Client: The target is the ribosomal silencing factor RsfS from a Nitrospinota bacterium: MKKDFTPDQKKQIYACYHALMDKKAEEVLVLDLRGISSVADFFVICHGGSQRQVQAISDNVEQAFRSGGVKDYRVEGRETGTWVLMDFHDIVVHVFYHTARAFYALENLWSDARTLEGREIQAWG

The starting nanobody, numbered sequentially, is: QVQLQESGGGLVQPGGSLRLSCTASESVDLVLGSGWYRQISGKERELVARISGDGSSTDYSDSVKGRFTITRDNTKNTVYLQMNSLKRGDTAVYYCNALFYYNRRLQNIWGQGTQVTVSS

Predicted structure:
Amino acid sequence: MKKDFTPDQKKQIYACYHALMDKKAEEVLVLDLRGISSVADFFVICHGGSQRQVQAISDNVEQAFRSGGVKDYRVEGRETGTWVLMDFHDIVVHVFYHTARAFYALENLWSDARTLEGREIQAWG
Amino acid sequence: QVQLQESGGGLVQPGGSLRLSCTASESVDLVLGSGWYRQISGKERELVARISGDGSSTDYSDSVKGRFTITRDNTKNTVYLQMNSLKRGDTAVYYCNALFYYNRRLQNIWGQGTQVTVSS
Repeated sequence: MKKDFTPDQKKQIYACYHALMDKKAEEVLVLDLRGISSVADFFVICHGGSQRQVQAISDNVEQAFRSGGVKDYRVEGRETGTWVLMDFHDIVVHVFYHTARAFYALENLWSDARTLEGREIQAWG
Repeated sequence: QVQLQESGGGLVQPGGSLRLSCTASESVDLVLGSGWYRQISGKERELVARISGDGSSTDYSDSVKGRFTITRDNTKNTVYLQMNSLKRGDTAVYYCNALFYYNRRLQNIWGQGTQVTVSS
């Protein structure tokens, strides 16, 4: 059995995923980095089809984490909408414009990390 | 704090070559991407070349494609720009940029710049 999720992890990941789907984020990827990287516990990677959509996705995700009580987080790149990085401590969310996602290919840095399925995440809600 | 130091600039004749180096002052946790930009006098800073954190993607401006090559050496915390077949139009201040995590904090850092002058 791979690592279990705590109730708090389930709540945060679900809220994040719901916020992404609400704004129609594309190709949502949730990577479990626990035991693999010290940078974060989870990476969430997705993209939008326009810079305005990237900003809208990012705003909605940020509100979801704020409503969940997360404080002192950092946001980079919001004004350009090309790559918005939101560091919520244990979870880092990357919302790309689709061409930037293809270039940086962050998921390749963690090619052997477990990915969480959307159906699994939705069942936590 | 991590700093980026460029070196390798200088004066060179048209058709010549230079190799720019950009070295981080400390080892970082994770490199997300690096790039070289240049500012020609009186113009906006423009992309020259960039490389993804794992080195799998490179991107070049049309004006340097086929003449310049970006590479990285993670053992030396260094990104290189090999500049061949230099033209007078390549004269500029060249800046290194890197996006990385250090002590779990995202940093977007620029070097101070190095002058490249192509003149006979």

Consultant: All structures and outcomes here are computed from models of the interface, not measured.

Client: Binder Val31 in CDR1 has no stable contact, while Arg104 in CDR3 hydrogen-bonds to the target's Ser38 and Val39 backbone. Does the p.Val31Met, p.Arg104Phe variant bind more tightly than the starting template?

Consultant: No; predicted binding is much weaker, with no reliable pose. Phenylalanine's side chain cannot donate those bonds, though either mutation could be responsible.

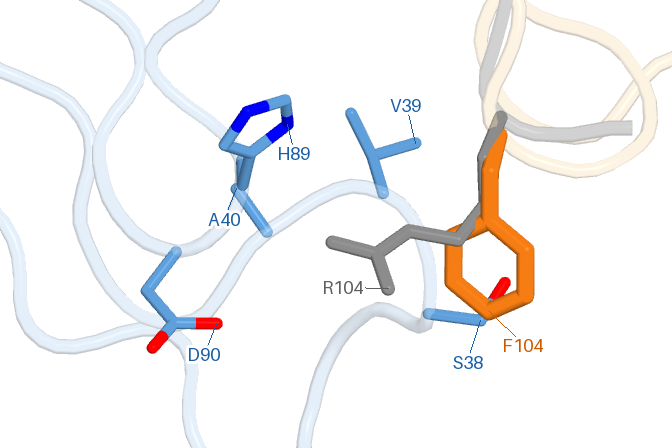
Position 104 in p.Arg104Phe, old side chain gray and new orange, with target residues including Ser38 and Val39 in blue. Throughout, dashed lines are the polar contacts of just the one model drawn; only those that persist from model to model count as bonds in the text.

Client: Ser56 in CDR2 has no lasting contact, and Leu99 in CDR3 rests on target Trp83. Is p.Ser56Ile with p.Leu99Val beneficial, detrimental or neutral?

Consultant: Detrimental, as predicted. Val99 still meets Trp83 and Ile56 gains nothing, while binder Ser57 loses its hydrogen bond to the target's Phe103 backbone. That loss may matter, but neither mutation is isolated.

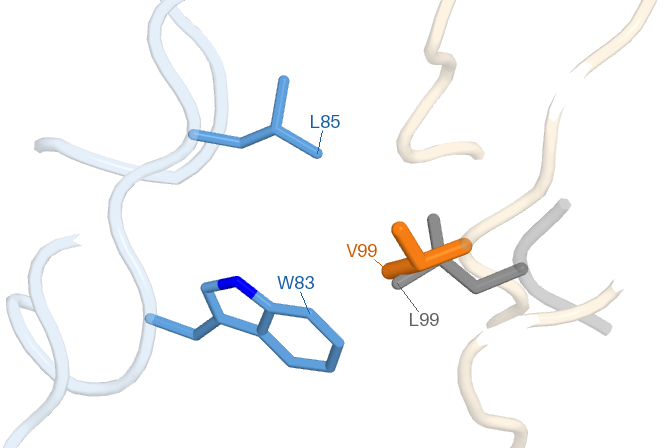
p.Leu99Val beside target Trp83 and Leu85.

Client: Leu32 in CDR1 and Leu99 both lean on target Trp83. Would I regret ordering p.Leu32Phe with p.Leu99Glu?

Consultant: No, predicted binding improves greatly, and this variant becomes the template. Phe32 reaches target Trp83, Leu85, Tyr104 and Leu106, while Glu99 hydrogen-bonds to Tyr104. The ring plausibly fills a hydrophobic patch as the carboxylate secures its edge, but their shares cannot be separated.

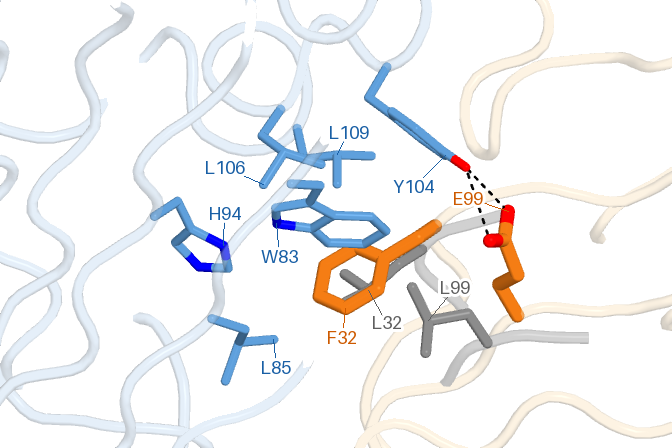
p.Leu32Phe and p.Leu99Glu with target Trp83, Leu85, Tyr104 and Leu106.

Client: Ser57 in CDR2 lies against target Phe103 and hydrogen-bonds to its backbone. Is p.Ser57Asp likely to hurt?

Consultant: Yes, badly, in the prediction, and no dependable pose emerges. Aspartate probably fails to replace the hydroxyl as a donor, and puts charge against an aromatic ring.

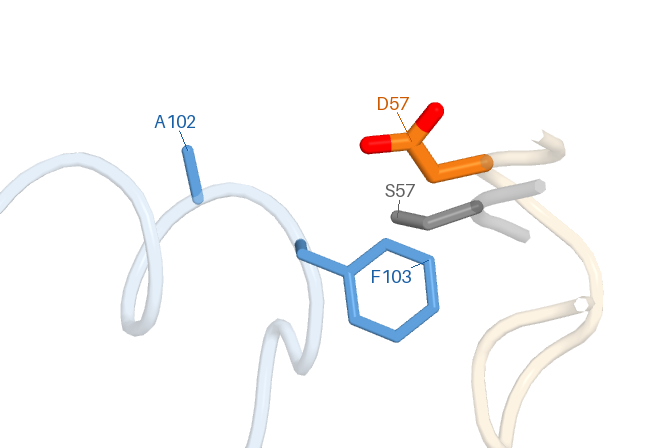
p.Ser57Asp near target Ala102 and Phe103.

Client: Asp54 in CDR2 only grazes target Asn108 and Leu109. Is binding preserved, improved or reduced after p.Asp54Asn?

Consultant: Preserved, in the model, so the template stands. Asn54 bonds to the Asn108 backbone and meets Leu109, but binder Arg104 leaves target Asp87. Removing the charge is apparently not enough.

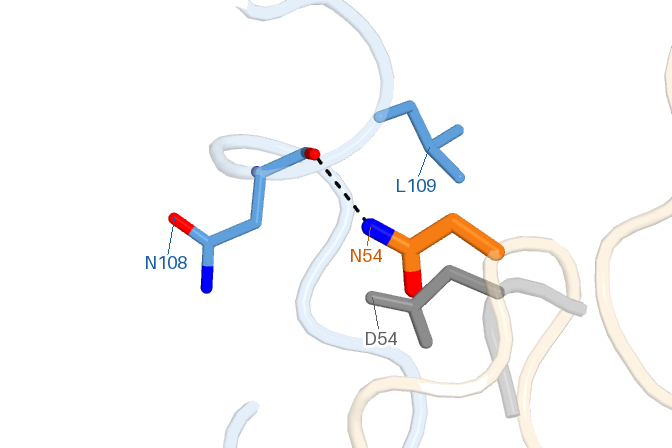
p.Asp54Asn beside target Asn108 and Leu109.

Client: Binder Leu106 in CDR3 touches target Trp83, and its backbone bonds to target Glu76. Do you estimate that p.Leu106Glu improves, impairs or maintains binding?

Consultant: It is predicted to impair it. Glu106 trades both contacts for target Leu85. A carboxylate probably sits poorly among hydrophobic residues and near acidic Glu76.

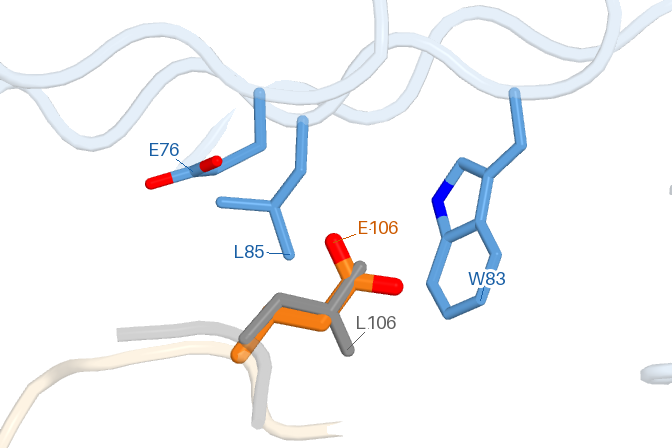
p.Leu106Glu with target Glu76, Trp83 and Leu85.

Client: Arg50 in CDR2 lies against target Phe103. Does p.Arg50His bind more tightly than the template?

Consultant: No; computed binding is far weaker. His50 has no consistent contact, binder Ser57 loses Phe103, and Phe32 loses target Tyr104. Arginine's reach, perhaps with a cation–π interaction, seems to anchor this region.

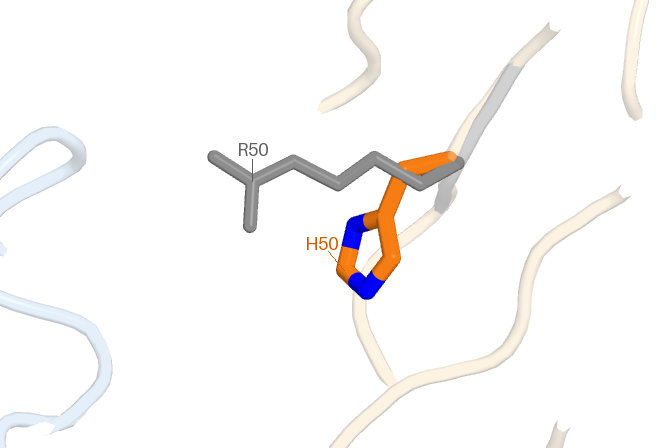
p.Arg50His, with the old binder laid onto the new pose and no target residue close enough to draw.

Client: Ser57 holds target Phe103, while Tyr101 in CDR3 touches target Val39 and Leu85 and hydrogen-bonds to Asp87. Which label fits p.Ser57Gly with p.Tyr101Thr?

Consultant: Strongly detrimental, by prediction. Gly57 merely brushes Phe103, and Thr101 keeps no regular contact. Both shorter residues give up packing and a hydrogen bond, so either could explain it.

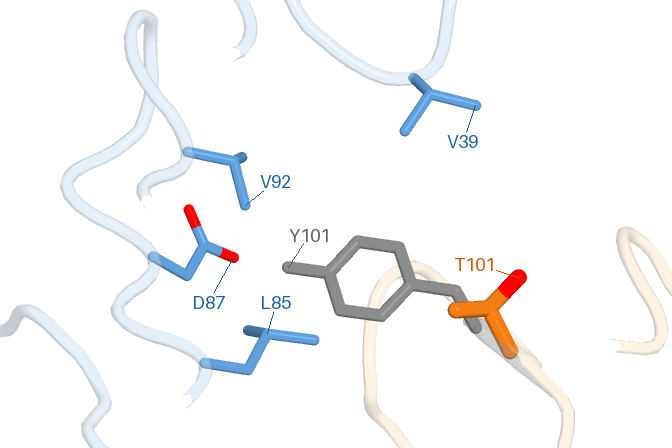
p.Tyr101Thr with target Val39, Leu85, Asp87 and Val92.

Client: Glu99 touches and hydrogen-bonds to target Tyr104. Is p.Glu99Arg an order I'd regret?

Consultant: Probably; predicted binding gets much worse, and the pose is uncertain. Arginine is longer and oppositely charged, and presumably cannot accept the tyrosine's hydrogen bond.

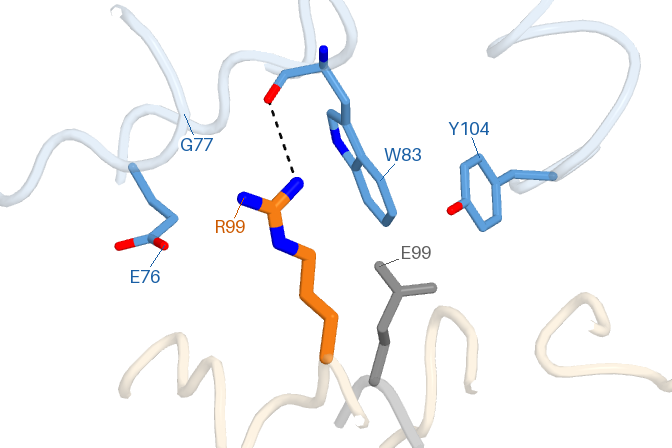
p.Glu99Arg near target Glu76, Trp83 and Tyr104.

Client: Back at Asp54, which skims target Asn108 and Leu109, could you tell me whether p.Asp54Ser hurts?

Consultant: No, it is expected to help, and it joins the template. Ser54 settles against both residues, and neighboring binder Ser56 gains a hydrogen bond to Asn108. Since asparagine made no difference, smaller size probably lets the loop approach.

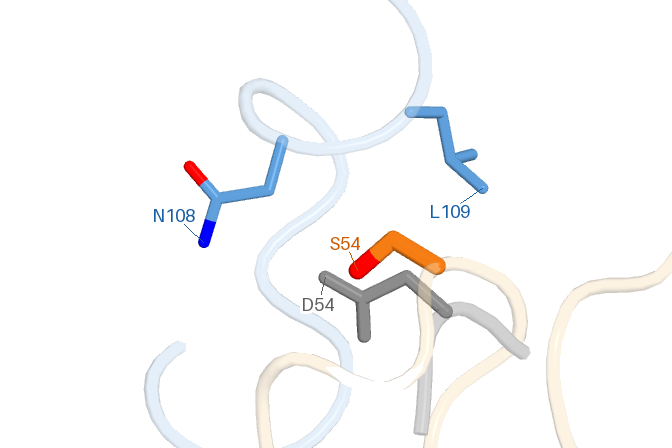
p.Asp54Ser beside target Asn108 and Leu109.

Client: With Ser54 now against target Asn108 and Leu109, is binding preserved, improved or reduced by p.Ser54Ile?

Consultant: Sharply reduced, in the model. Ile54 touches the same residues, but binder Ser56 loses Asn108 and Ser52 loses target Tyr104. The branched side chain may wedge the loop away.

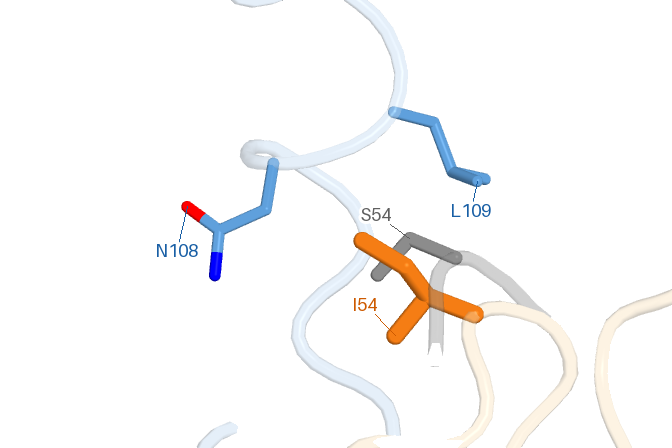
p.Ser54Ile beside target Asn108 and Leu109.

Client: Phe32 now contacts target Trp83, Leu85, His94, Tyr104, Leu106 and Leu109. What is your estimate for p.Phe32Tyr?

Consultant: Predicted binding is maintained, and Phe32 stays. Tyr32 keeps most of that packing and adds a hydrogen bond to His94, but loses Leu109. The ring seems to do the work, with no net gain from the hydroxyl.

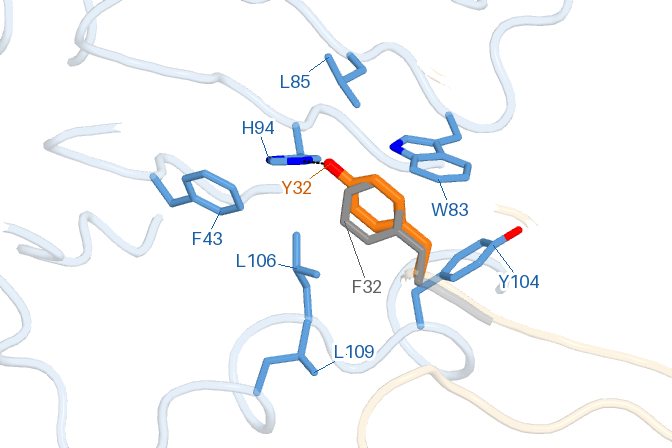
p.Phe32Tyr among target Trp83, Leu85, His94 and Tyr104.

Client: Ser56 touches and hydrogen-bonds to target Asn108. Does p.Ser56Arg bind more tightly than the template?

Consultant: No; modelled binding is weaker. Arg56 still touches Asn108 but loses the bond, suggesting a short hydroxyl fits better. Elsewhere, binder Arg104 loses its hold on target Arg74, leaving like charges close together.

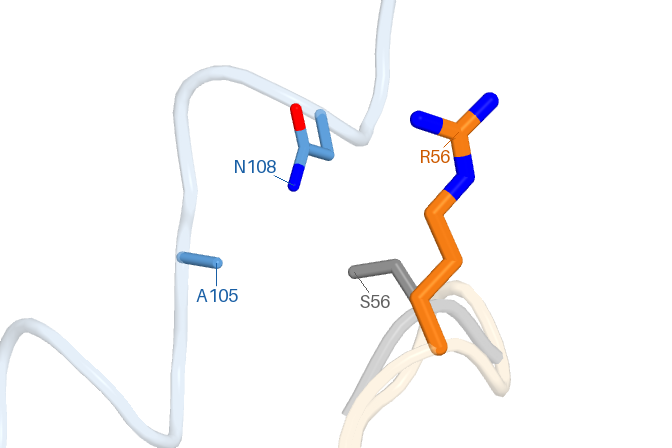
p.Ser56Arg near target Ala105 and Asn108.

Client: Ser54 still sits against target Asn108 and Leu109. Is p.Ser54Tyr beneficial, detrimental or neutral?

Consultant: Highly detrimental, as computed. Tyr54 keeps both contacts, but binder Ser56 loses its packing against Asn108, and Arg104 its grip on target Arg74. As with isoleucine, bulk seems the problem.

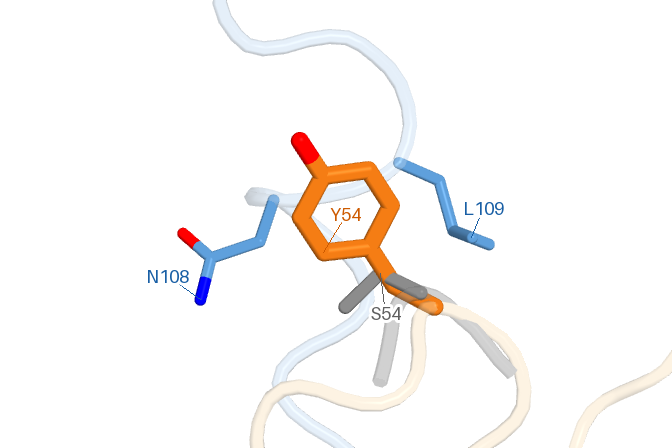
p.Ser54Tyr beside target Asn108 and Leu109.

Client: Ile51 in CDR2 hardly reaches target Phe103. Would I regret p.Ile51His?

Consultant: Probably; predicted binding gets worse. His51 is just as marginal, while binder Phe32 loses target His94 and Arg104 loses target Arg74. Local contacts don't explain this; histidine may disturb the nanobody's own packing.

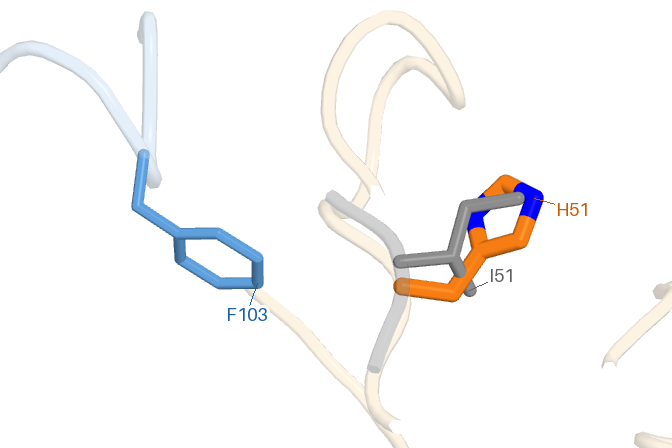
p.Ile51His near target Phe103.

Client: Binder Leu106 still touches target Trp83, with its backbone bonded to Glu76. Is p.Leu106Tyr likely to hurt?

Consultant: No, it is predicted to help, and it is carried forward. Tyr106 gives up the backbone bond but spans target Glu76, Trp83 and Leu85. A broad, uncharged ring plausibly covers this surface better than leucine or glutamate.

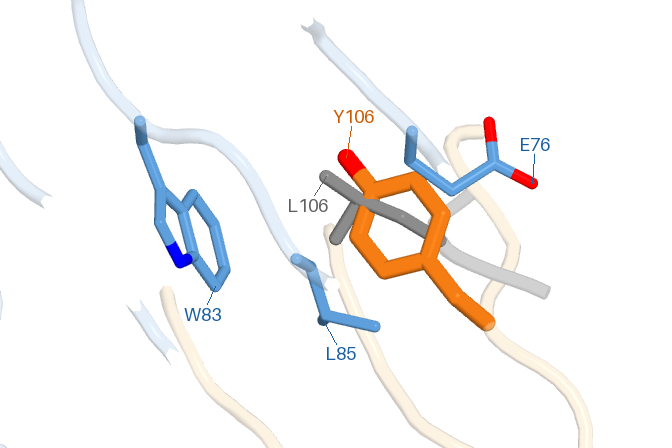
p.Leu106Tyr with target Glu76, Trp83 and Leu85.

Client: Which design comes out best overall?

Consultant: The one carrying p.Leu32Phe, p.Asp54Ser, p.Leu99Glu and p.Leu106Tyr. It is predicted to bind far better than the start, with a confidently modelled interface: QVQLQESGGGLVQPGGSLRLSCTASESVDLVFGSGWYRQISGKERELVARISGSGSSTDYSDSVKGRFTITRDNTKNTVYLQMNSLKRGDTAVYYCNAEFYYNRRYQNIWGQGTQVTVSS

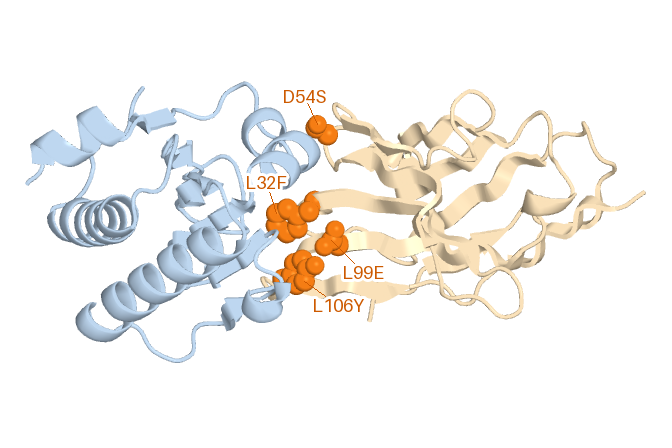
The final complex, target pale blue and binder pale orange, with side chains that differ from the start as orange spheres.

Client: What does this target want from a binder?

Consultant: The predictions favor aromatic rings on the hydrophobic surface around target Trp83 and Leu85: phenylalanine or tyrosine at binder position 32, and tyrosine at 106. They also favor keeping Glu99 as a hydrogen-bond partner for target Tyr104, although its gain comes paired with Phe32.

In CDR2, they favor long Arg50 and hydroxyl-bearing Ser57 against target Phe103, with small serines at 54 and 56 beside target Asn108. Binder Tyr101 and Arg104 look worth keeping for their hydrogen bonds, though neither is changed alone. Leu30 also covers a hydrophobic patch including target Val39 and Trp110, but is untested.

They disfavor bulk at binder position 54, acids at 57 and 106, arginine at 56 and 99, and histidine at 50 and 51. An extra hydrogen bond alone, as with Asn54 or Tyr32, need not improve predicted binding.